Client: The target is a transcriptional regulator from the Bacteroidota/Chlorobiota group, perhaps only one domain of it. Its sequence: MFSKACEYGIRACAYITIESMQNRKVKVVDVAKKVGTPEAFTAKILSALTKHNIVNSVKGPYGGFEIEEQRAKRIKIKDIVVAIDGHSILSACGLGFSSCDESNPCPLHFKYINVRNELCKMLDTTTLFEMAIDVKSKKSKLLEI
The first template is a 72-residue minibinder: GPSFAAELKGLSKPEKAAVILRELAEVFGADDVREVYREETRGFSADEKRKLNAHLRRVYEILAEKERRRRQ

Predicted complex (target, then binder):
């Protein structure tokens, strides 16, 4: 399933998006405090998100991390997962049988592929903006620590 | 479940560092993990480093496992 890096990367993006709606940029320490993670862990996650153009980093004393609202409407949760964890979470058989692959599938291989594809579909249909709005209106406890 | 901060509550400095490094090893490479090791241990005593190093076996196993998968 999700690594902690993915889980907290998604939470970080939601927080940054909410703050960006109020024209505020946030620094590593702000994100770490809000989502409840160590600064070094948080910094590595934000670095990956910036490298993959999920989060924008603005230099200077009034700088910080931001996600512009129109970009948040285009960013899918899947994009965040891929930026942090790569495509490995979205590929191959997850049953753990030693001989299971596309050329030698186990009995449940195609059923697991279907479930994984539905998960991928869900991640690719939910936008960061939608999630941020739900969190901001307190319909979700994603940022509650 | 509990937040990452809550999971670390009550752990010693070496134990917290070990958990952090283990979680980073799941998604990042050895160079990134080494960088964070250096940052997290800057204030550690010799005893704290020794205790952390006893926990690093799992970190190295994760990194080695990822290397094996990459070769397949």
């Amino acid at each position: 399933m999700f690594s902690k890096a993915c889980e907290y990367g998604i939470r970080a993006c939601a927080y940054i998006t909410i703050e960006s709606m109020q024209n505020r940029k946030v620094k590593v320490v702000d994100v770490a405090k809000k989502v409840g993670t160590p600064e070094a862990f948080t910094a590595k996650i934000l670095s990956a998100l910036t490298k993959h153009n999920i989060v924008n980093s603005v230099k200077g004393p009034y700088g910080g991390f931001e996600i512009e609202e129109q970009r948040a409407k285009r960013i899918k949760i899947k994009d965040i997962v891929v930026a942090i964890d790569g495509h490995s979470i979205l590929s191959a058989c997850g049953l753990g049988f030693s001989s299971c692959d596309e050329s030698n599938p186990c009995p449940l291989h195609f059923k697991y592929i279907n479930v994984r594809n539905e998960l991928c579909k869900m991640l690719d249909t939910t936008t960061l903006f939608e999630m941020a709005i739900d969190v901001k209106s307190k319909k979700s406890k994603l940022l509650e620590i | 479940g509990p937040s990452f901060a809550a999971e670390l509550k009550g752990l010693s400095k070496p134990e917290k560092a070990a958990v952090i490094l283990r979680e980073l090893a799941e998604v990042f490479g050895a160079d990134d993990v080494r960088e964070v090791y250096r940052e997290e241990t800057r204030g550690f005593s010799a005893d704290e480093k020794r205790k952390l190093n006893a926990h690093l076996r799992r970190v190295y196993e994760i990194l080695a496992e990822k290397e094996r998968r990459r070769r397949q």
How does it sit on the target?

Consultant: It uses its first three helices. On helix 1, the binder's F4 lies against the target's K4, Y8, T37, P38 and F41, while A5 pairs backbone to backbone with the target's G36 and E7 forms a salt bridge with K4. On helix 2, I20 meets P38, E23 and L24 reach F41, V27 touches A5, and F28 covers K44 and A48. On helix 3, D32 and E35 form salt bridges with the target's K44, and V36 packs beside them. Everything said here about structure or binding comes from computed predictions, not from measurements.

Client: Take a design with two mutations, A to M at position 5 and L to M at position 24. What do the old residues do?

Consultant: The template's A5 sits tight against the target's G36, and L24 packs on F41 and K44. The design ranks worse, so the template stays. Neither methionine is placed with confidence, so there are no new contacts to read. One possible reason is that a long side chain at position 5 crowds the spot beside G36, but the two changes can't be separated.

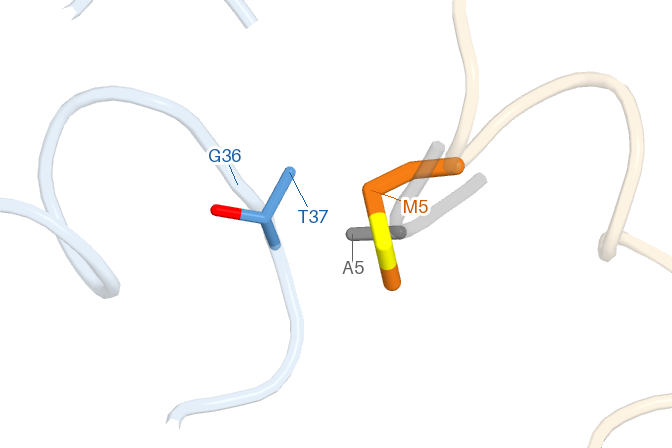
A5M in close-up, with the old side chain gray, the new one orange and the target's G36 and T37 blue. Each close-up shows one of several predicted models, with close polar atoms joined by dashes; the text goes by what most predictions agree on, which may be fewer bonds.

Client: What about L to M at position 24 again, now with E to D at position 35? L24 packs on the target's F41 and K44, and E35 has its salt bridge with K44.

Consultant: The predicted effect is negative, and the template is kept. The model is unsure where either new residue goes. Aspartate keeps the charge but is shorter, so it may reach K44 less well. How much each mutation contributes is unknown.

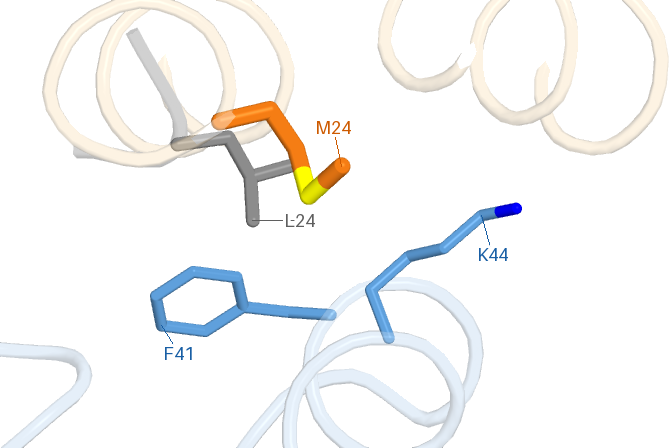
L24M beside the target's F41 and K44.

Client: The next design pairs A to S at position 5 with E to R at position 35.

Consultant: That alters the residue against the target's G36 and one of the acids facing K44. It underperforms the template in silico and is dropped. The new contacts are not reliably modelled. Arginine would put a positive charge near the positive K44, which probably hurts, though the serine may share the blame.

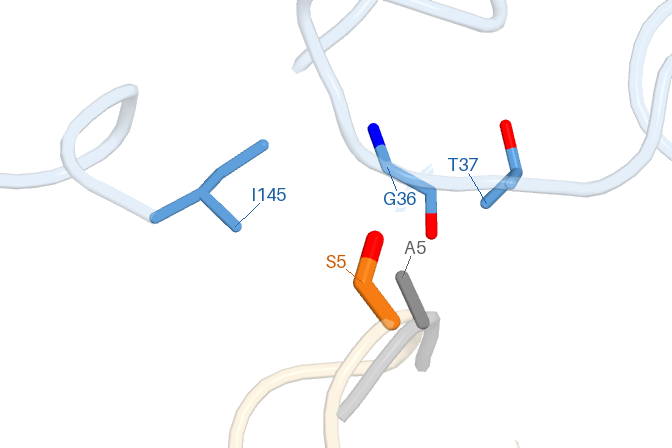
A5S laid onto the earlier design's pose, with the target's G36, T37 and I145.

Client: Now a single mutation, E to D at position 23. E23 lies along the target's K4 and F41.

Consultant: This design ranks worse, and since nothing else changes, the loss belongs to this mutation. The aspartate has no dependable position in the model. The charge is the same, so the likely problem is length: the shorter side chain may not span K4 and F41 as well.

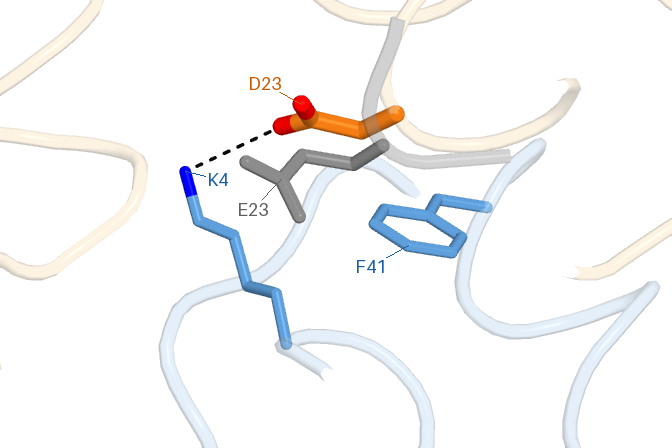
E23D near the target's K4 and F41.

Client: And S to I at position 3 together with A to S at position 5?

Consultant: S3 only grazes the target's Y8 in the template, while A5 is the close neighbor of G36. In silico the pair falls short of the template, which remains in place. Neither replacement is confidently posed, and the contacts don't say which one costs more.

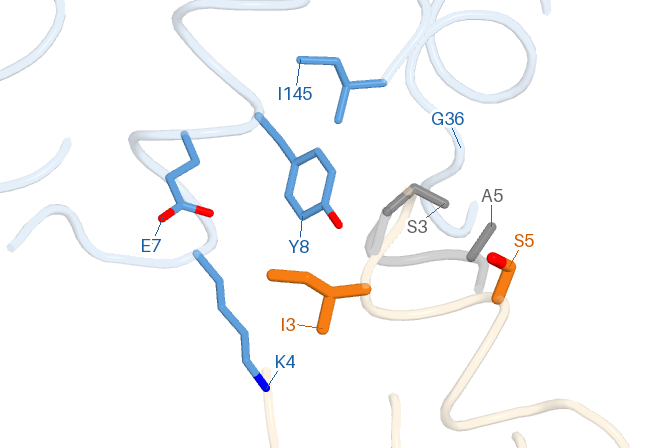
S3I and A5S, with the target's K4, E7, Y8, G36 and I145.

Client: Consider L to I at position 24 on its own, where leucine packs on the target's F41 and K44.

Consultant: The predicted effect is positive, and I24 becomes part of the template. Isoleucine touches the same two residues, F41 and K44, while F28 loses its contact with A48. The contact list therefore doesn't explain the gain. Perhaps the branched side chain simply fills this greasy spot better.

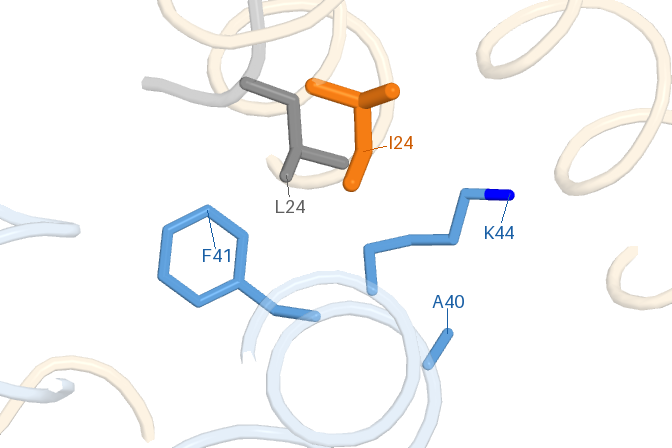
L24I against the target's A40, F41 and K44.

Client: On that new template, F28 packs on the target's K44 and I45, and D32 has its salt bridge with K44. The design changes F to E at position 28 and D to E at position 32.

Consultant: It ranks far worse, and the template is unchanged. Both glutamates lack a trustworthy pose. Position 32 stays acidic, so the larger suspect is position 28, where a charged side chain replaces a broad aromatic one. That is an inference, because the two were changed together.

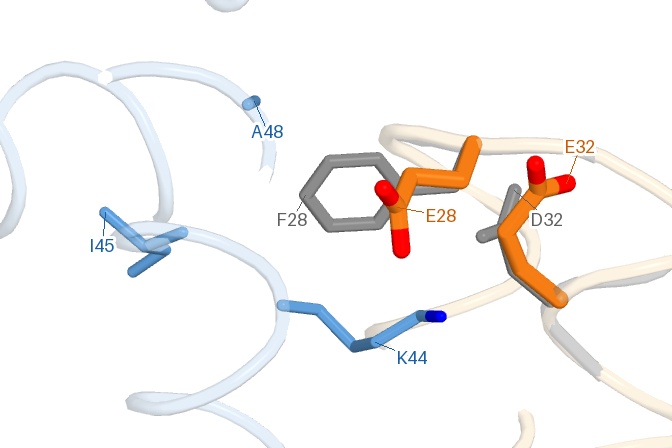
F28E and D32E laid onto the earlier design's pose, with the target's K44, I45 and A48.

Client: What does I to Q at position 24 do, given that I24 packs on F41 and K44?

Consultant: It underperforms by a wide margin in silico, so isoleucine stays. The glutamine can't be placed with confidence. Glutamine is about as long as the residues it replaces but polar, and a polar group is probably a poor partner for the target's F41.

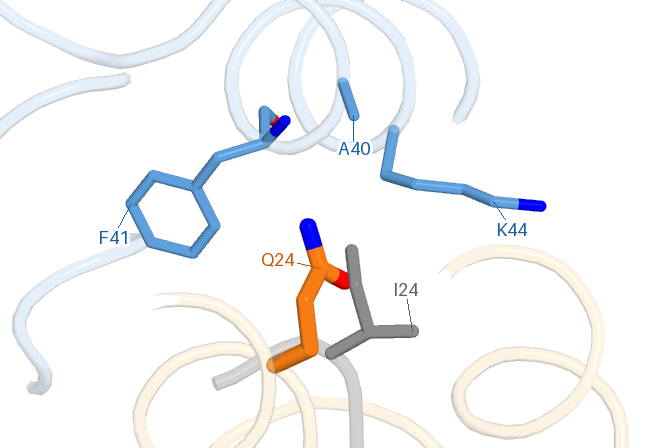
I24Q beside the target's A40, F41 and K44.

Client: Then I to L at position 24, which restores the original residue, plus G to D at position 43, a loop position with no steady contact.

Consultant: The design ranks worse, and I24 is retained. L24 still packs on F41 and K44, F28 regains A48, and D43 finds no steady partner. The contacts offer no explanation. The result agrees with the earlier gain from isoleucine, but the part played by D43 is unknown.

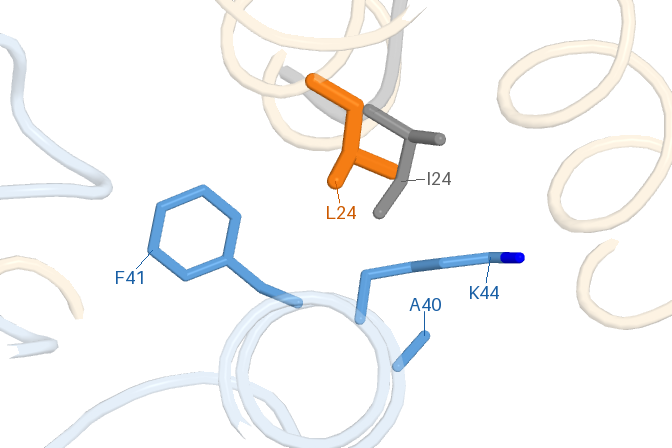
I24L beside the target's A40, F41 and K44.

Client: V36 packs on the target's K44. Would V to D at position 36 alone make use of that charge?

Consultant: It does form a salt bridge with K44 in the model, yet the predicted effect is negative and the template holds. I24 also gains a contact with A40, but E35 loses its salt bridge with K44, and D32 no longer packs there. The likely reading is that the new acid competes for a lysine already served by two others.

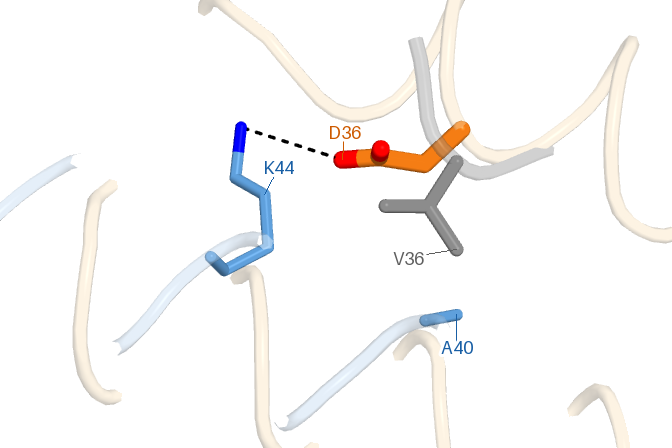
V36D near the target's A40 and K44.

Client: Next, F to L at position 4 and I to A at position 24.

Consultant: F4 is the template's busiest residue, packing on the target's Y8, T37, P38 and F41, with its backbone bonded to Y8 and G36. I24 covers F41 and K44. The double mutant ranks far worse and is set aside. Neither new side chain is confidently modelled. Both are smaller than what they replace, so lost hydrophobic cover is the probable cause, with the shares unresolved.

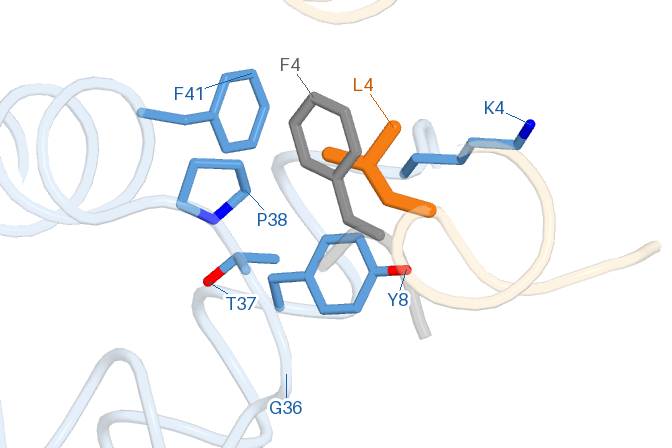
F4L among the target's K4, Y8, G36, T37, P38 and F41.

Client: And F to I at position 28, by itself, where phenylalanine packs on K44 and I45?

Consultant: In silico this is a large step down, and F28 stays. The isoleucine's placement is uncertain. Because the mutation stands alone and the new residue is still hydrophobic, greasiness alone seems not to be enough here. The size and flatness of the aromatic ring probably matter.

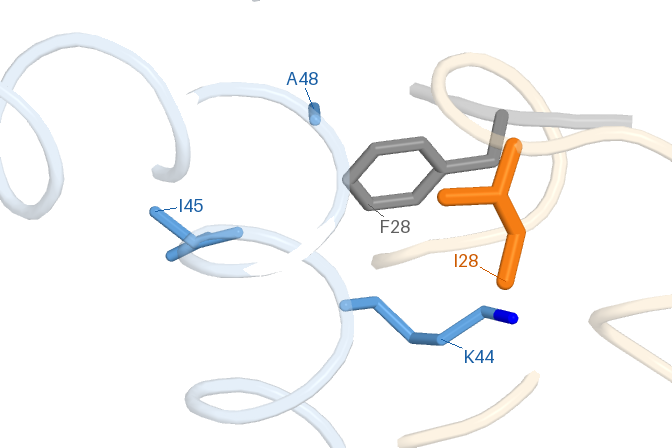
F28I laid onto the earlier design's pose, with the target's K44, I45 and A48.

Client: F to L at position 4 returns, this time with V to M at position 36, the residue resting on K44.

Consultant: The predicted effect is strongly negative, and the template is not altered. The model commits to neither new side chain. Losing the aromatic ring among Y8, P38 and F41 is a plausible reason, though M36 could contribute.

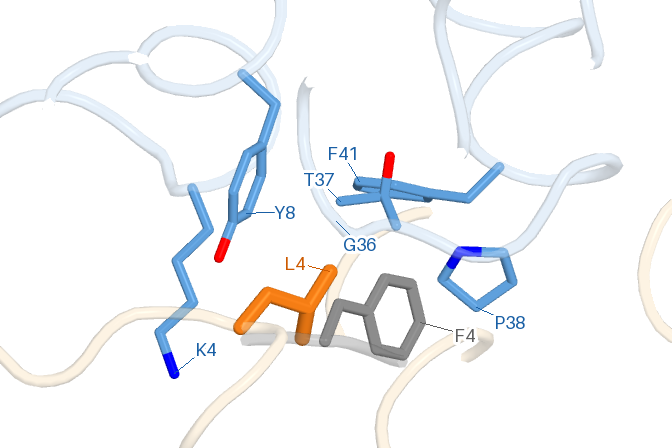
F4L with the target's K4, Y8, G36, T37, P38 and F41.

Client: What if F to L at position 4 comes with P to V at position 2, where the proline has only a slight brush with the target's Y8?

Consultant: This one also ranks far worse, and nothing is carried forward. The new poses are again unclear. Since P2 has so little contact to lose, F4 is the likelier source of the damage. L4 has now appeared with three different partners, but never alone.

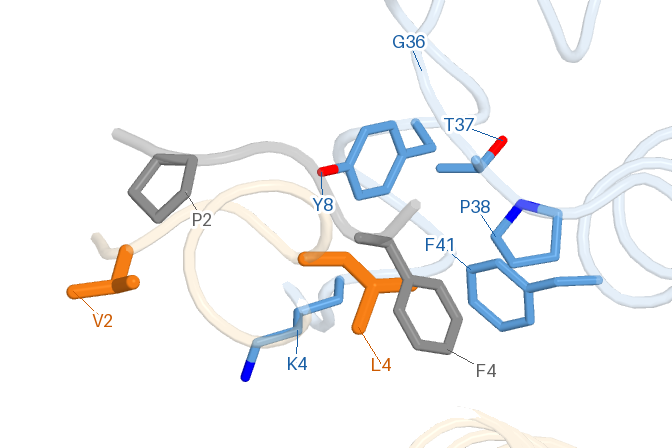
F4L and P2V, with the target's K4, Y8, G36, T37, P38 and F41.

Client: The following design carries S to D at position 3 and I to E at position 20. In the current template S3 packs on the target's G36, and I20 on P38.

Consultant: It underperforms heavily in silico, leaving the template as it was. Neither acid has a reliable position. A charged group in place of I20 is probably a bad match for the nonpolar P38, but D3 can't be cleared.

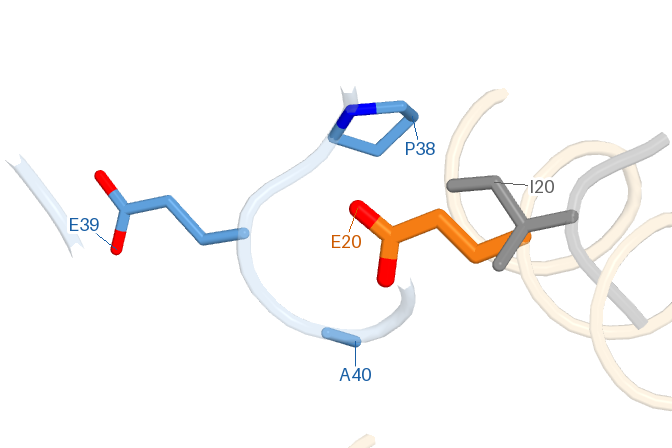
I20E with the target's P38, E39 and A40.

Client: How about V to A at position 27 with F to K at position 28? V27 touches the target's A5, and F28 covers K44 and I45.

Consultant: The pair ranks far worse, so both original residues remain. The model gives no firm placement for either change. K28 swaps an aromatic ring for a positive charge close to the target's own K44, and like charges repel. What A27 does by itself stays open.

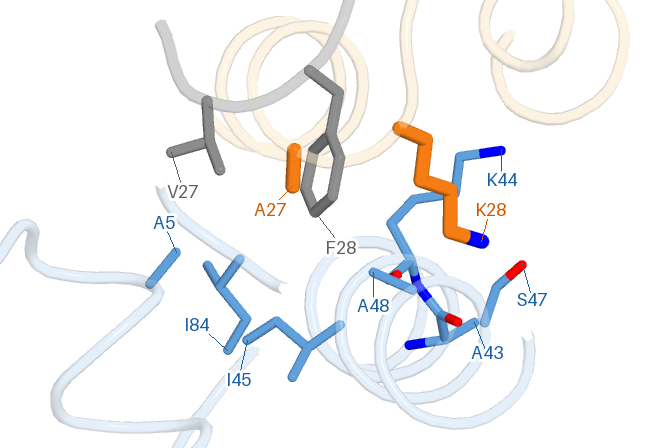
V27A and F28K laid onto the earlier design's pose, with the target's A5, A43, K44, I45, S47, A48 and I84.

Client: Then P to F at position 2 and E to Y at position 7. P2 hardly meets Y8, while E7 holds a salt bridge with the target's K4.

Consultant: The predicted effect is negative and large, and the template stands. Both aromatic residues lack a settled pose. Tyrosine can't replace glutamate's negative charge opposite K4, which is a likely part of the loss. F2 may add to it.

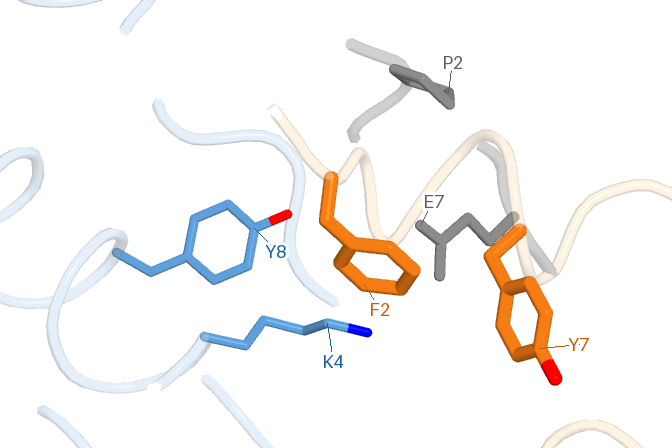
P2F and E7Y laid onto the earlier design's pose, with the target's K4 and Y8.

Client: E to D at position 23 was tried before L24 became isoleucine. What happens on the present template, where E23 has a salt bridge with K4 and packs on F41?

Consultant: The design ranks worse here too, and E23 is kept. The aspartate's contacts can't be read with confidence this time either. The same inference fits both backgrounds: the charge is right, but the side chain is probably too short.

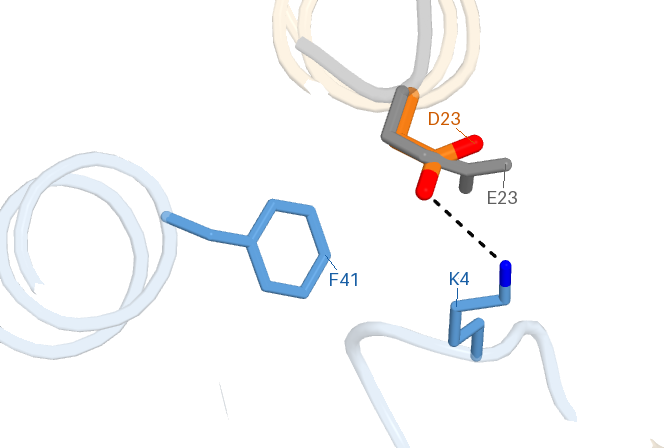
E23D on the updated template, with the target's K4 and F41.

Client: Now V to S at position 27, together with A to P at position 46. V27 packs on the target's A5, and A46, in helix 4, has no steady contact.

Consultant: This design ranks far better, and both mutations enter the template. S27 makes only light contact with the target's S3, A5, F41 and I84, P46 touches nothing steadily, and F28 gains packing on A5. The smaller serine may leave F28 more room, but that seems slim support for so large a gain. The contacts don't fully explain it, and neither mutation can claim the credit.

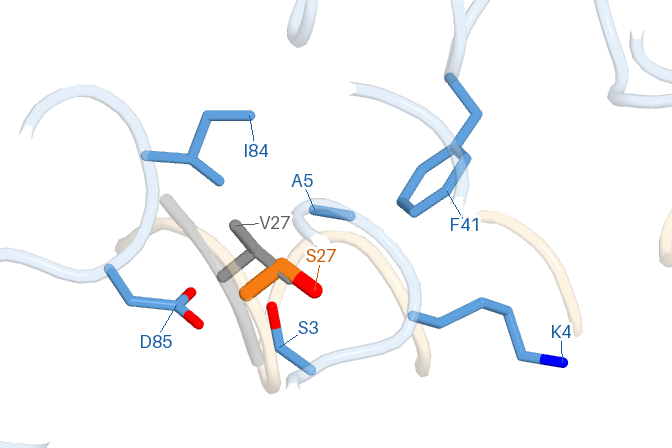
V27S near the target's S3, K4, A5, F41, I84 and D85.

Client: Which design stands as the overall best, and how does it differ from the start?

Consultant: It is that latest one, carrying I24, S27 and P46, and it ranks far better than the starting design. Its interface is confidently predicted. F4 keeps its broad packing, S3 now hydrogen-bonds through its side chain to the backbone of the target's G36, and F28 packs on A5, K44 and I45. The full sequence: GPSFAAELKGLSKPEKAAVILREIAESFGADDVREVYREETRGFSPDEKRKLNAHLRRVYEILAEKERRRRQ

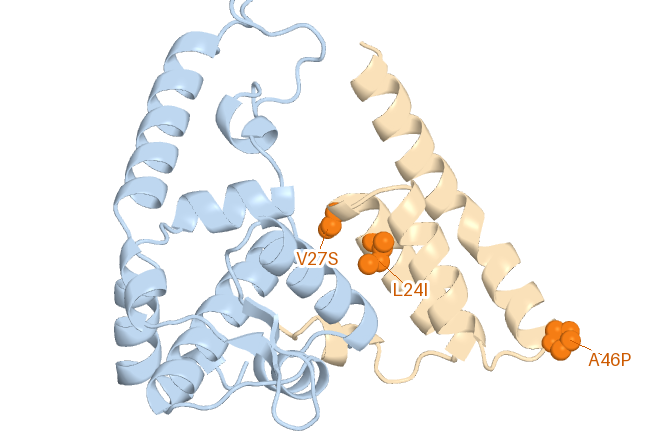
The whole final complex, with the target pale blue, the binder pale orange, and the side chains that differ from the start, I24, S27 and P46, as orange spheres.

Client: So what does this target want from a binder?

Consultant: The predictions favor aromatic residues at two places. Position 28 needs phenylalanine against K44 and I45: isoleucine alone fails badly, and glutamate and lysine fail in combinations. Position 4 appears to need phenylalanine among Y8, T37, P38 and F41, although leucine was only tried alongside other changes.

Position 24, over F41 and K44, favors isoleucine. It beats leucine directly, glutamine is far worse, and methionine and alanine appear only in losing pairs. Position 20, facing P38, probably wants to stay hydrophobic.

The target's lysines call for acids of the right length. Glutamate at position 23 beats aspartate on both templates, and glutamate at position 7 seems to suit K4. Around K44, D32 and E35 are best left in place, and valine at position 36 is preferred to a third acid.

Position 5, beside G36, seems to want small alanine, since methionine and serine both lose, though always in company. Serine at position 27 and proline at position 46 are favored as a pair, and testing each alone would show which one matters. What to avoid, on these predictions, is polar or charged groups over the greasy contacts, positive charge near K44, and trimming the residues that cover F41.